# Changing a nanobody's interface with a bacterial monooxygenase

The target was antibiotic biosynthesis monooxygenase from Bacillota.

Target sequence: MIRVVATFTLKPGHVQEAVEMVRELVELTRREAGCAAYDLAQSTKDEDVLVVLEAWESQAHLDAHSASAHFTAIVPRLAALCAVPPVVDTFTQLI

Starting nanobody, numbered sequentially: QVQLVESGGGLVQAGGSLRLSCVVSGSILSNGIYGWYRQAPGKQRELVAAINNFGETDYVDSVKGRFTISKDNAKKTVYLQMNSLKPEDTADYFCNLFGSPSSGGFVWGQGTQVTVSS

Backbone model:
Amino acid sequence: MIRVVATFTLKPGHVQEAVEMVRELVELTRREAGCAAYDLAQSTKDEDVLVVLEAWESQAHLDAHSASAHFTAIVPRLAALCAVPPVVDTFTQLI
Amino acid sequence: QVQLVESGGGLVQAGGSLRLSCVVSGSILSNGIYGWYRQAPGKQRELVAAINNFGETDYVDSVKGRFTISKDNAKKTVYLQMNSLKPEDTADYFCNLFGSPSSGGFVWGQGTQVTVSS
């Protein structure tokens, strides 16, 4: 299982717009083969910080996700709402 | 491994044009989402333009109609054509690969400086 934490630090005033974009991304991504989890969450300390918490059955499934129509259409637009570049960290699940 | 090398920056007068190039090694250009970011002195790095696997492009409002992102798969190169340059466009410009297939992270070039004089 591969776990992913994608962090989006938004420009002030853009949270609602970002959530609306990510709703479609989440819905389509959850239908992908090998997607075990794909959840949007907001930081309790900073309302402008959103994370996507992901779980993929394999690297091949994660790679296919990164090439998908919904990822490639939505992620650049979401990045344009960010105050800083998005940060993506991947992990091999141990427990 | 993917490496990105930018070139084409320099000093240009306001109203002028520059074309930035980003040579990509270690990956098939058509499989990735590529972008140009910029960082002005004392500012955070911001997205300028992006191009996806299908050739679809996106721009921040401040550069729409003036900048064009494109790619040439045969040359493994991503371009940023910058027209009608303004002093506000002065920055370090960085090529970026979104979500590398092999790492899940962002890959950056070393940057190229653009200075627009009035």

All structures and outcomes here were predicted by computation, not measured.

## 1. Asn52His

In the binder's CDR2, Asn52 rested against the target's Thr72. For Asn52His, the model expected binding to fall sharply. The mutant could not be placed reliably, so it was unclear why an imidazole ring served less well than the small amide.

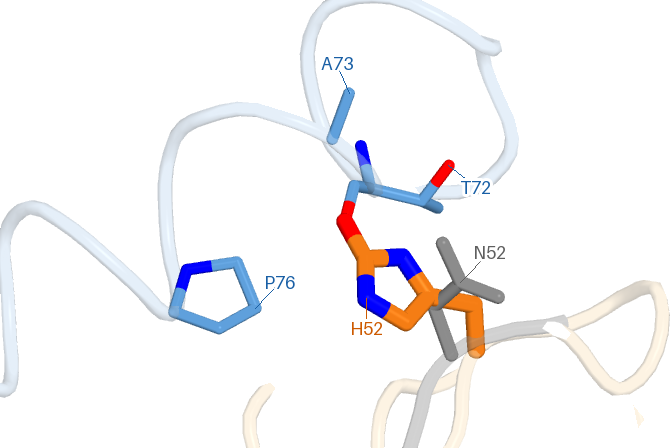
Asn52His near Thr72, Ala73 and Pro76, with the old side chain gray, the new one orange and target residues blue. Each close-up shows one of several predicted models, with close polar atoms joined by dashes; the text goes by what most predictions agree on, which may be fewer bonds.

## 2. Asn52Arg and Phe98Tyr

The binder's Asn52, beside the target's Thr72, became arginine, while CDR3's Phe98, which grazed the target's Val75, Pro76 and Ala79, gained a hydroxyl. Predicted engagement with the target faded greatly. No dependable pose emerged, and the effects of the two changes could not be separated.

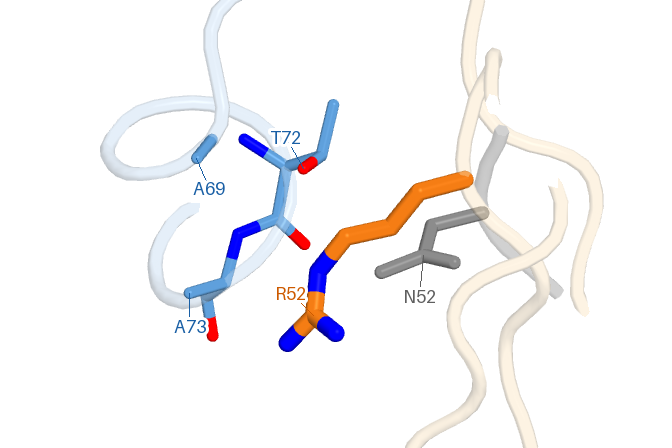
Asn52Arg with the target's Ala69, Thr72 and Ala73.

## 3. Asp58Gly

Asp58 in CDR2 lightly brushed the target's Pro76 and Arg77. Modelled binding after Asp58Gly was far worse than that of the parent sequence. The pose was uncertain, but removing the side chain may have cost some surface contact or loosened the binder's backbone.

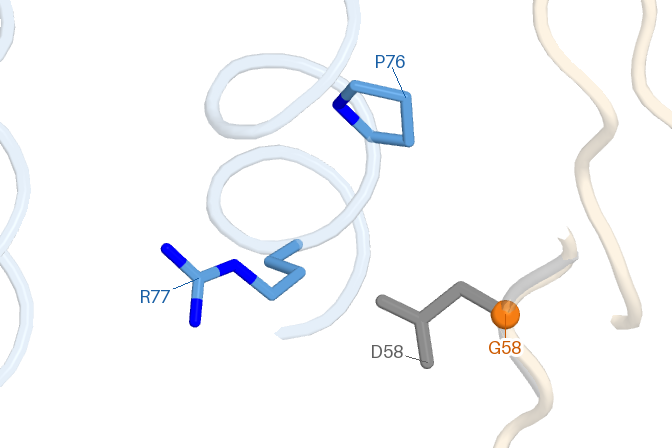
Asp58Gly, laid onto the earlier design's pose, with the target's Pro76 and Arg77.

## 4. Phe106Met

Phe106 in CDR3 lay against Pro86 and Val88 of the target. With Phe106Met, predicted affinity improved greatly, and this mutant became the parent sequence.

Methionine itself only skimmed Pro86. The gains appeared elsewhere: the binder's Ile33 reached the target's Val75 and Pro76, and its Asp58 settled against Pro76. Replacing a rigid ring with a flexible chain may have let the nanobody sit more snugly on that helix.

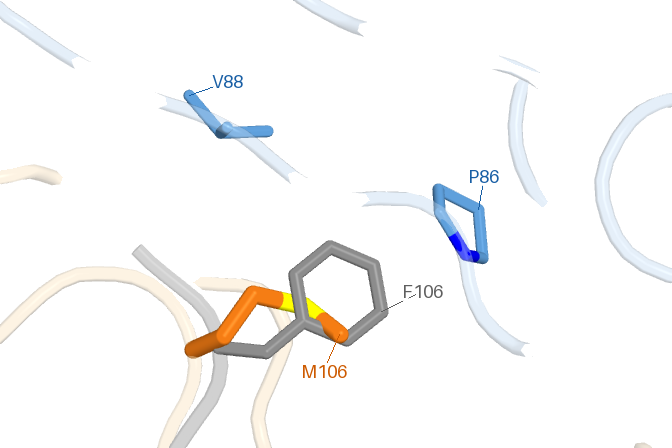
Phe106Met with the target's Pro86 and Val88.

## 5. Asn52Lys and Asp58Val

The binder's Asn52 now hydrogen-bonded to the backbone of the target's Thr72, and its Asp58 leaned on the target's Pro76. For Asn52Lys with Asp58Val, the model expected binding to drop steeply.

Lysine stretched across Thr72, Ala73 and Pro76 without the hydrogen bond, while valine kept the Pro76 contact. The binder's Ala50 and Phe54 lost their hold on the target's Pro76 and Ala69, respectively. Either change could have unsettled CDR2.

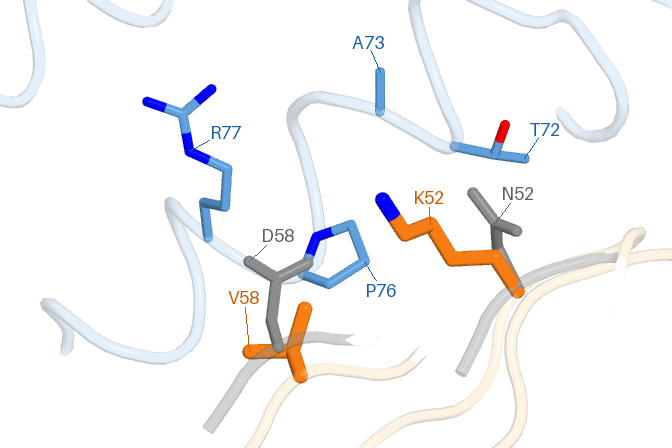
Asn52Lys and Asp58Val with the target's Thr72, Ala73, Pro76 and Arg77.

## 6. Ser100Thr and Pro101Arg

In CDR3, Ser100 touched the target's Asp63, and Pro101 its Leu62. With Ser100Thr and Pro101Arg, predicted engagement weakened.

Threonine made no lasting contact. Arginine met the target's Gln59 and formed a salt bridge with Asp63, and the backbone of the binder's Gly99 hydrogen-bonded to the target's Ser66. Exposed polar bonds compete with water, so these may not have repaid the lost packing and proline rigidity.

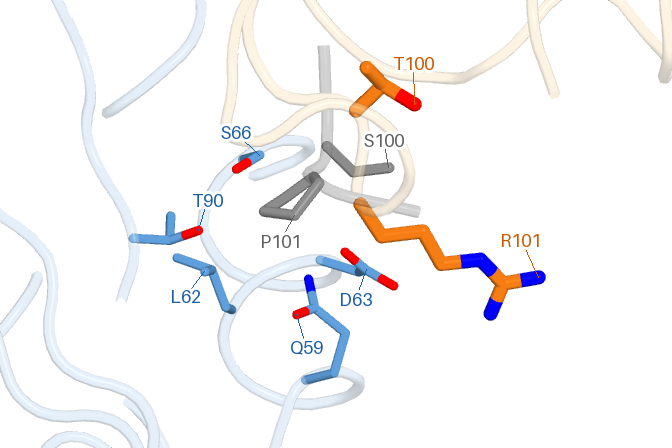
Ser100Thr and Pro101Arg with the target's Gln59, Leu62, Asp63 and Ser66.

## 7. Phe98Val and Ser102His

The binder's Phe98 filled a hydrophobic patch formed by the target's Phe71, Val75, Pro86 and Val88, and its Ser102 hydrogen-bonded to the target's Asp63. After Phe98Val and Ser102His, computed binding was much poorer than that of the parent sequence.

Valine reached only Phe71, and histidine merely grazed the target's Gln59 and Asp63. The binder's Met106 gained contact with target residues Pro86 through Val88, but its Pro101 left Leu62. An underfilled patch and the missing hydrogen bond were both plausible causes.

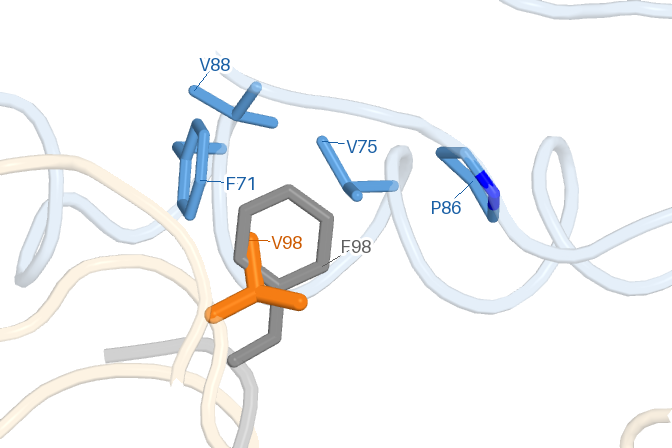
Phe98Val with the target's Phe71, Val75, Pro86 and Val88.

## 8. Asn31Leu and Ile33Trp

In CDR1, Asn31 touched the target's Ala67, while Ile33 nestled among its Phe71, Thr72, Val75 and Pro76. For Asn31Leu with Ile33Trp, predicted affinity declined sharply.

Leucine only brushed the target's Ser66 and Ala67. Tryptophan traded Phe71 and Thr72 for Ala79, and the binder's Ala50 and Asp58 both came away from Pro76. The large indole may have wedged the surfaces apart, though neither change was tested alone.

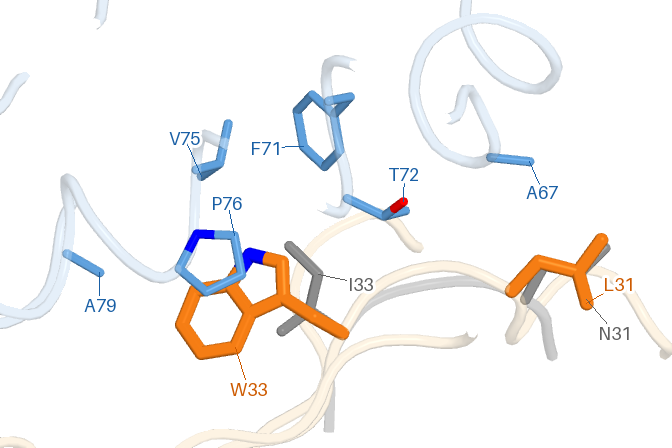
Asn31Leu and Ile33Trp with the target's Ala67, Phe71, Thr72, Val75, Pro76 and Ala79.

## 9. Glu56Val

Glu56 in CDR2 made only glancing contact with the target's Ala73. For Glu56Val, the model expected binding to fall substantially. Valine found the target's Ala69, while the binder's Asp58 lost Pro76. That exchange suggested a shifted loop but hardly explained so large a loss.

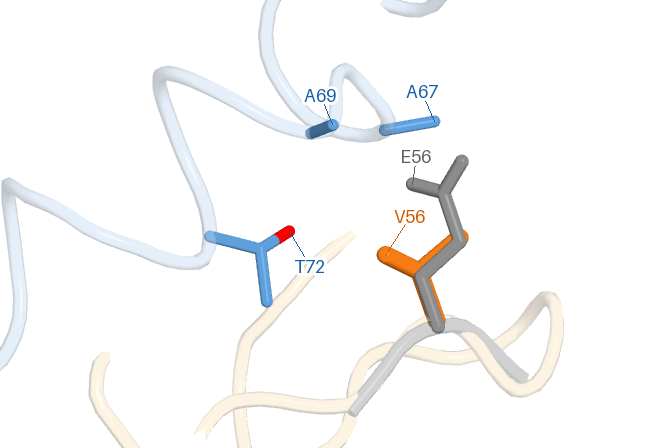
Glu56Val, with the old binder laid onto the new pose, beside the target's Ala67, Ala69 and Thr72.

## 10. Asn52Tyr

Here tyrosine replaced the binder's Asn52, which lay against the target's Thr72 and bonded to its backbone. The mutant's predicted engagement faded markedly, and its placement was unreliable. This parent sequence may have depended on the amide's hydrogen bond to position CDR2.

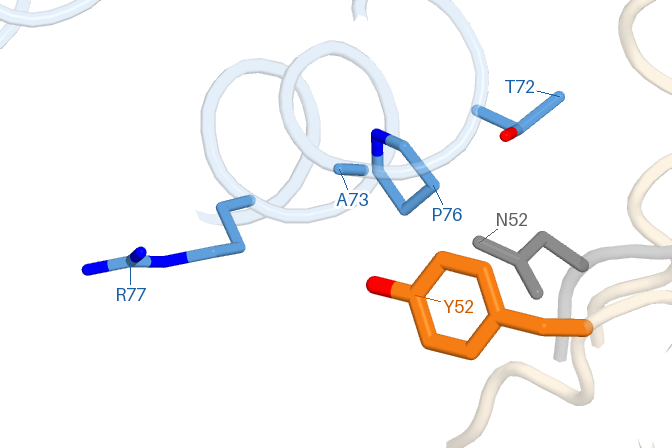
Asn52Tyr with the target's Thr72, Ala73, Pro76 and Arg77.

## 11. Asn52His and Ser100Thr

These changes replaced the binder residues contacting the target's Thr72 and Asp63, respectively. Modelled binding was far worse than that of the parent sequence, with no trustworthy pose. Asn52His alone had done similar harm to the starting design, making it the likelier cause.

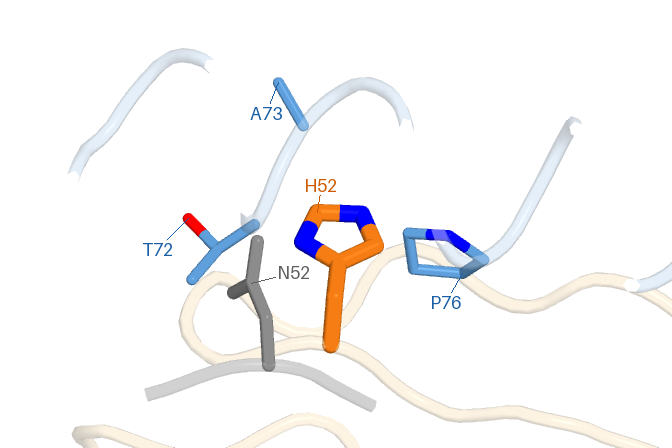
Asn52His with the target's Thr72, Ala73 and Pro76.

## 12. Phe54Tyr

The ring of CDR2's Phe54 sat against the target's Ala69. With Phe54Tyr, predicted affinity improved, and the change joined Met106 in the parent sequence. Tyrosine kept the same contact, so the structure offered no clear explanation. Its hydroxyl may have suited a partly exposed position.

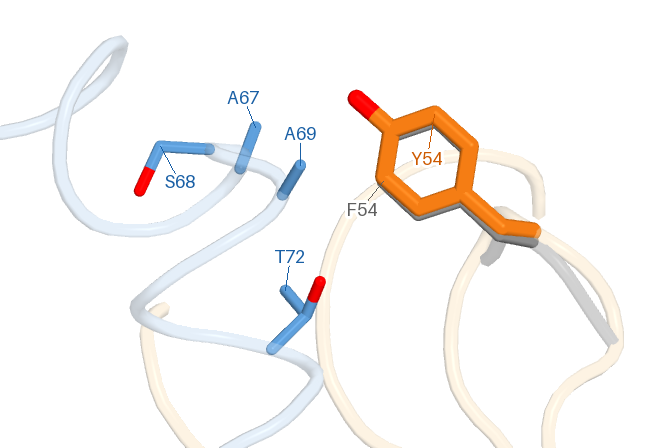
Phe54Tyr with the target's Ala67, Ser68, Ala69 and Thr72.

## 13. Gly32Asn

Gly32 in CDR1 lay just within reach of the target's Ser66 and Thr72. For Gly32Asn, the model expected binding to hold. Asparagine found no consistent partner, which suggested that it added little, and the parent sequence kept glycine.

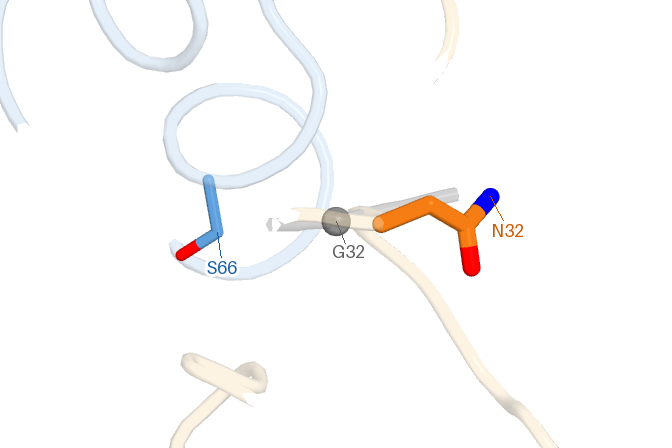
Gly32Asn with the target's Ser66.

## 14. Asp58Phe and Gly99Tyr

The binder's Asp58 rested on the target's Pro76, and its Gly99 scarcely met the target's Ser66. With Asp58Phe and Gly99Tyr, predicted engagement intensified greatly, and both changes entered the parent sequence.

Phe58 spread over the target's Pro76, Arg77 and Ala80. Tyr99 lay against its Leu62 and Ser66 and hydrogen-bonded to its Gln59. Elsewhere, the binder's Tyr54 reached Ser68, its Met106 pressed on Pro86, and its Gly104 backbone bonded to Thr90. Newly covered target surface probably outweighed what the binder gave up: Pro101's contact with Leu62 and Ser102's bond to Asp63. The credit belonged to the pair.

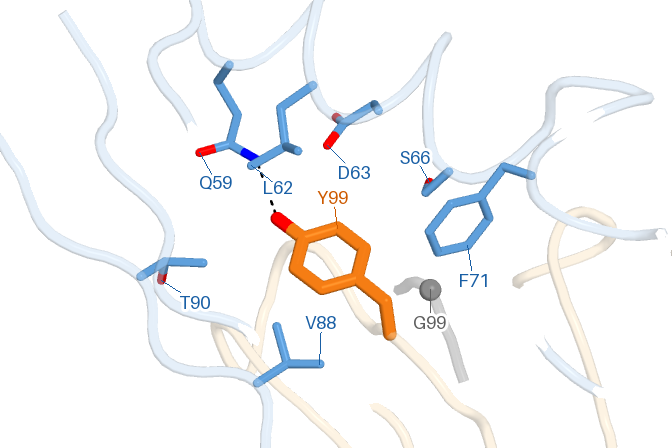
Gly99Tyr with the target's Gln59, Leu62, Asp63 and Ser66.

## 15. Tyr99Thr and Pro101Thr

Threonine replaced both the binder's Tyr99, which engaged the target's Gln59, Leu62 and Ser66, and its Pro101, beside the target's Asp63. Computed binding was worse than that of the parent sequence.

Both threonines made only faint contact. The binder's Ser100 met Leu62 and hydrogen-bonded to Ser66, but its Asn52 lost the bond to the target's Thr72 backbone, and its Gly104 the bond to Thr90. CDR3 apparently rearranged without making up the losses.

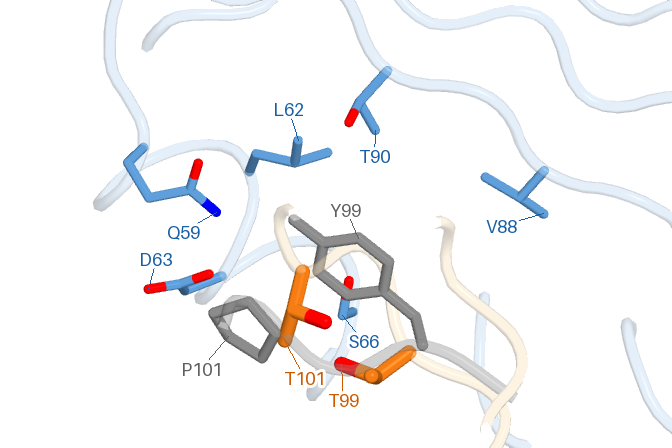
Tyr99Thr and Pro101Thr with the target's Gln59, Leu62, Asp63, Ser66 and Thr90.

## 16. Tyr99Asn

This time the binder's Tyr99, spanning the target's Gln59, Leu62 and Ser66, was changed alone. For Tyr99Asn, predicted affinity declined. Asparagine only grazed Ser66, and the bond from the binder's Gly104 to the target's Thr90 again disappeared. Tyrosine thus mattered in its own right, probably through its reach and its support of the loop.

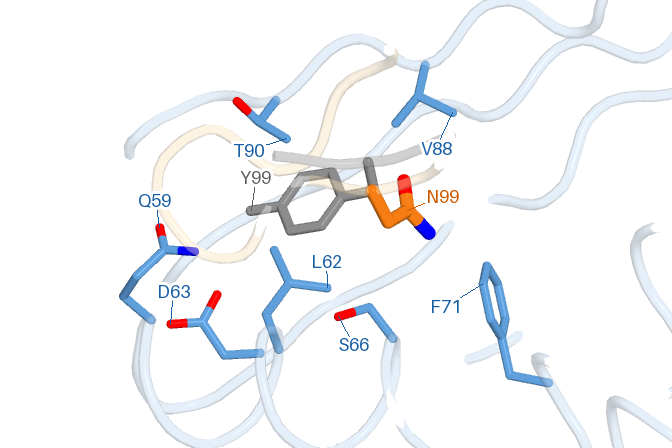
Tyr99Asn with the target's Gln59, Leu62, Ser66 and Thr90.

## 17. Asn31Met

Asn31 in CDR1 sat against the target's Ala67. For Asn31Met, the model expected binding to stay about level. Methionine made no persistent contact, implying that the original one was worth little. The change was not kept.

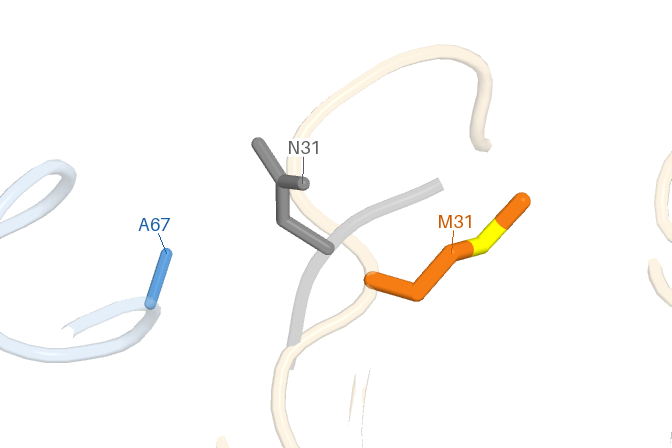
Asn31Met with the target's Ala67.

## 18. Asn52Phe and Pro101Val

The binder's Asn52 hydrogen-bonded to both the backbone and side chain of the target's Thr72, and its Pro101 touched the target's Asp63. With Asn52Phe and Pro101Val, predicted engagement remained steady, and the parent sequence was retained.

Phenylalanine lay across the target's Phe71, Thr72 and Pro76, while valine met its Gln59. The binder's Ile33 shifted from Thr72 and Val75 to Ser66, and its Asn53 and Tyr54 took over from Asn31 against Ala67. Hydrophobic contact may have offset the lost hydrogen bonds. Size alone therefore did not explain the earlier results at position 52, although both the parent sequence and the accompanying change differed here.

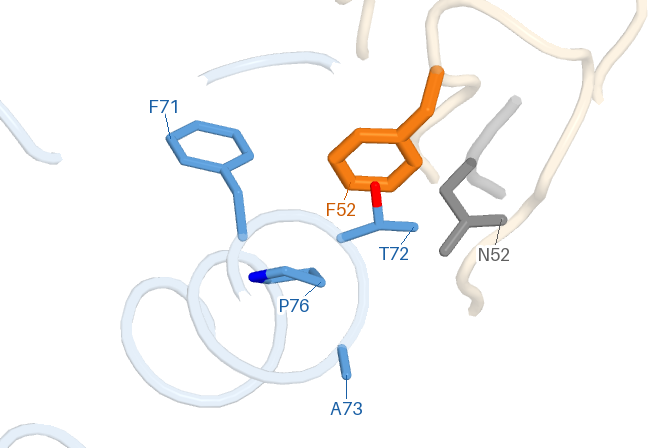
Asn52Phe with the target's Phe71, Thr72, Ala73 and Pro76.

## 19. Tyr54Phe and Phe98Ala

The binder's Tyr54 touched the target's Ser68 and Ala69 and hydrogen-bonded to its Ala67 backbone. The binder's Phe98 covered the target's Phe71, Val75, Pro86 and Val88. After Tyr54Phe and Phe98Ala, modelled binding was worse than that of the parent sequence.

Phe54 kept the packing but not the hydrogen bond, and Ala98 made no stable contact. Both losses probably counted, since one change reversed an earlier gain and the other vacated a hydrophobic patch.

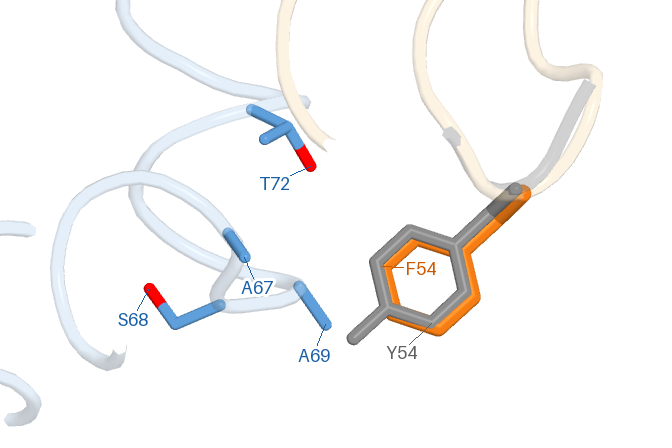
Tyr54Phe with the target's Ala67, Ser68, Ala69 and Thr72.

## The resulting design

The best design was mutant 14, carrying Phe54Tyr, Asp58Phe, Gly99Tyr and Phe106Met. Its interface was modelled with confidence, and its predicted binding was far better than that of the starting nanobody.

Final sequence: QVQLVESGGGLVQAGGSLRLSCVVSGSILSNGIYGWYRQAPGKQRELVAAINNYGETFYVDSVKGRFTISKDNAKKTVYLQMNSLKPEDTADYFCNLFYSPSSGGMVWGQGTQVTVSS

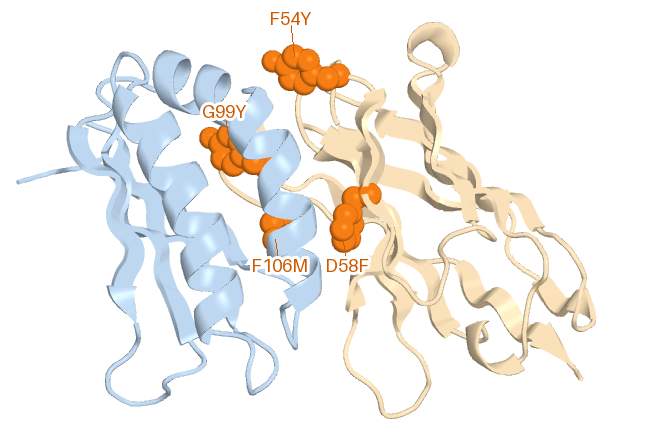
The final complex, with the target pale blue, the binder pale orange and the changed side chains as orange spheres.

## What this target wants from a binder

The predictions favored hydrophobic coverage of the target's surface from Phe71 to Ala80 and around Pro86 and Val88. The binder supplied it with branched Ile33 and aromatic Phe58 and Phe98, while flexible methionine suited position 106 better than phenylalanine. Framework residues completed the interface: Leu47 against the target's helix, Gln44 against its Val84, and Tyr37, Arg45 and Trp108 against its Pro85.

Nearby, the predictions favored neutral side chains able to hydrogen-bond: the binder's Asn52 at Thr72, Asn53 and Tyr54 at the Ala67 backbone, and Tyr99 at Gln59. Binder positions 31 and 32 each tolerated a change without gain.

They argued against short side chains at binder position 99, glycine at 58, valine at 56, and histidine or tyrosine at 52. Evidence against shrinking Phe98, enlarging Ile33 or placing a positive charge at 52 or 101 was less direct, because those changes came in pairs. A new contact, even a salt bridge, did not ensure better predicted binding when the existing fit was disturbed.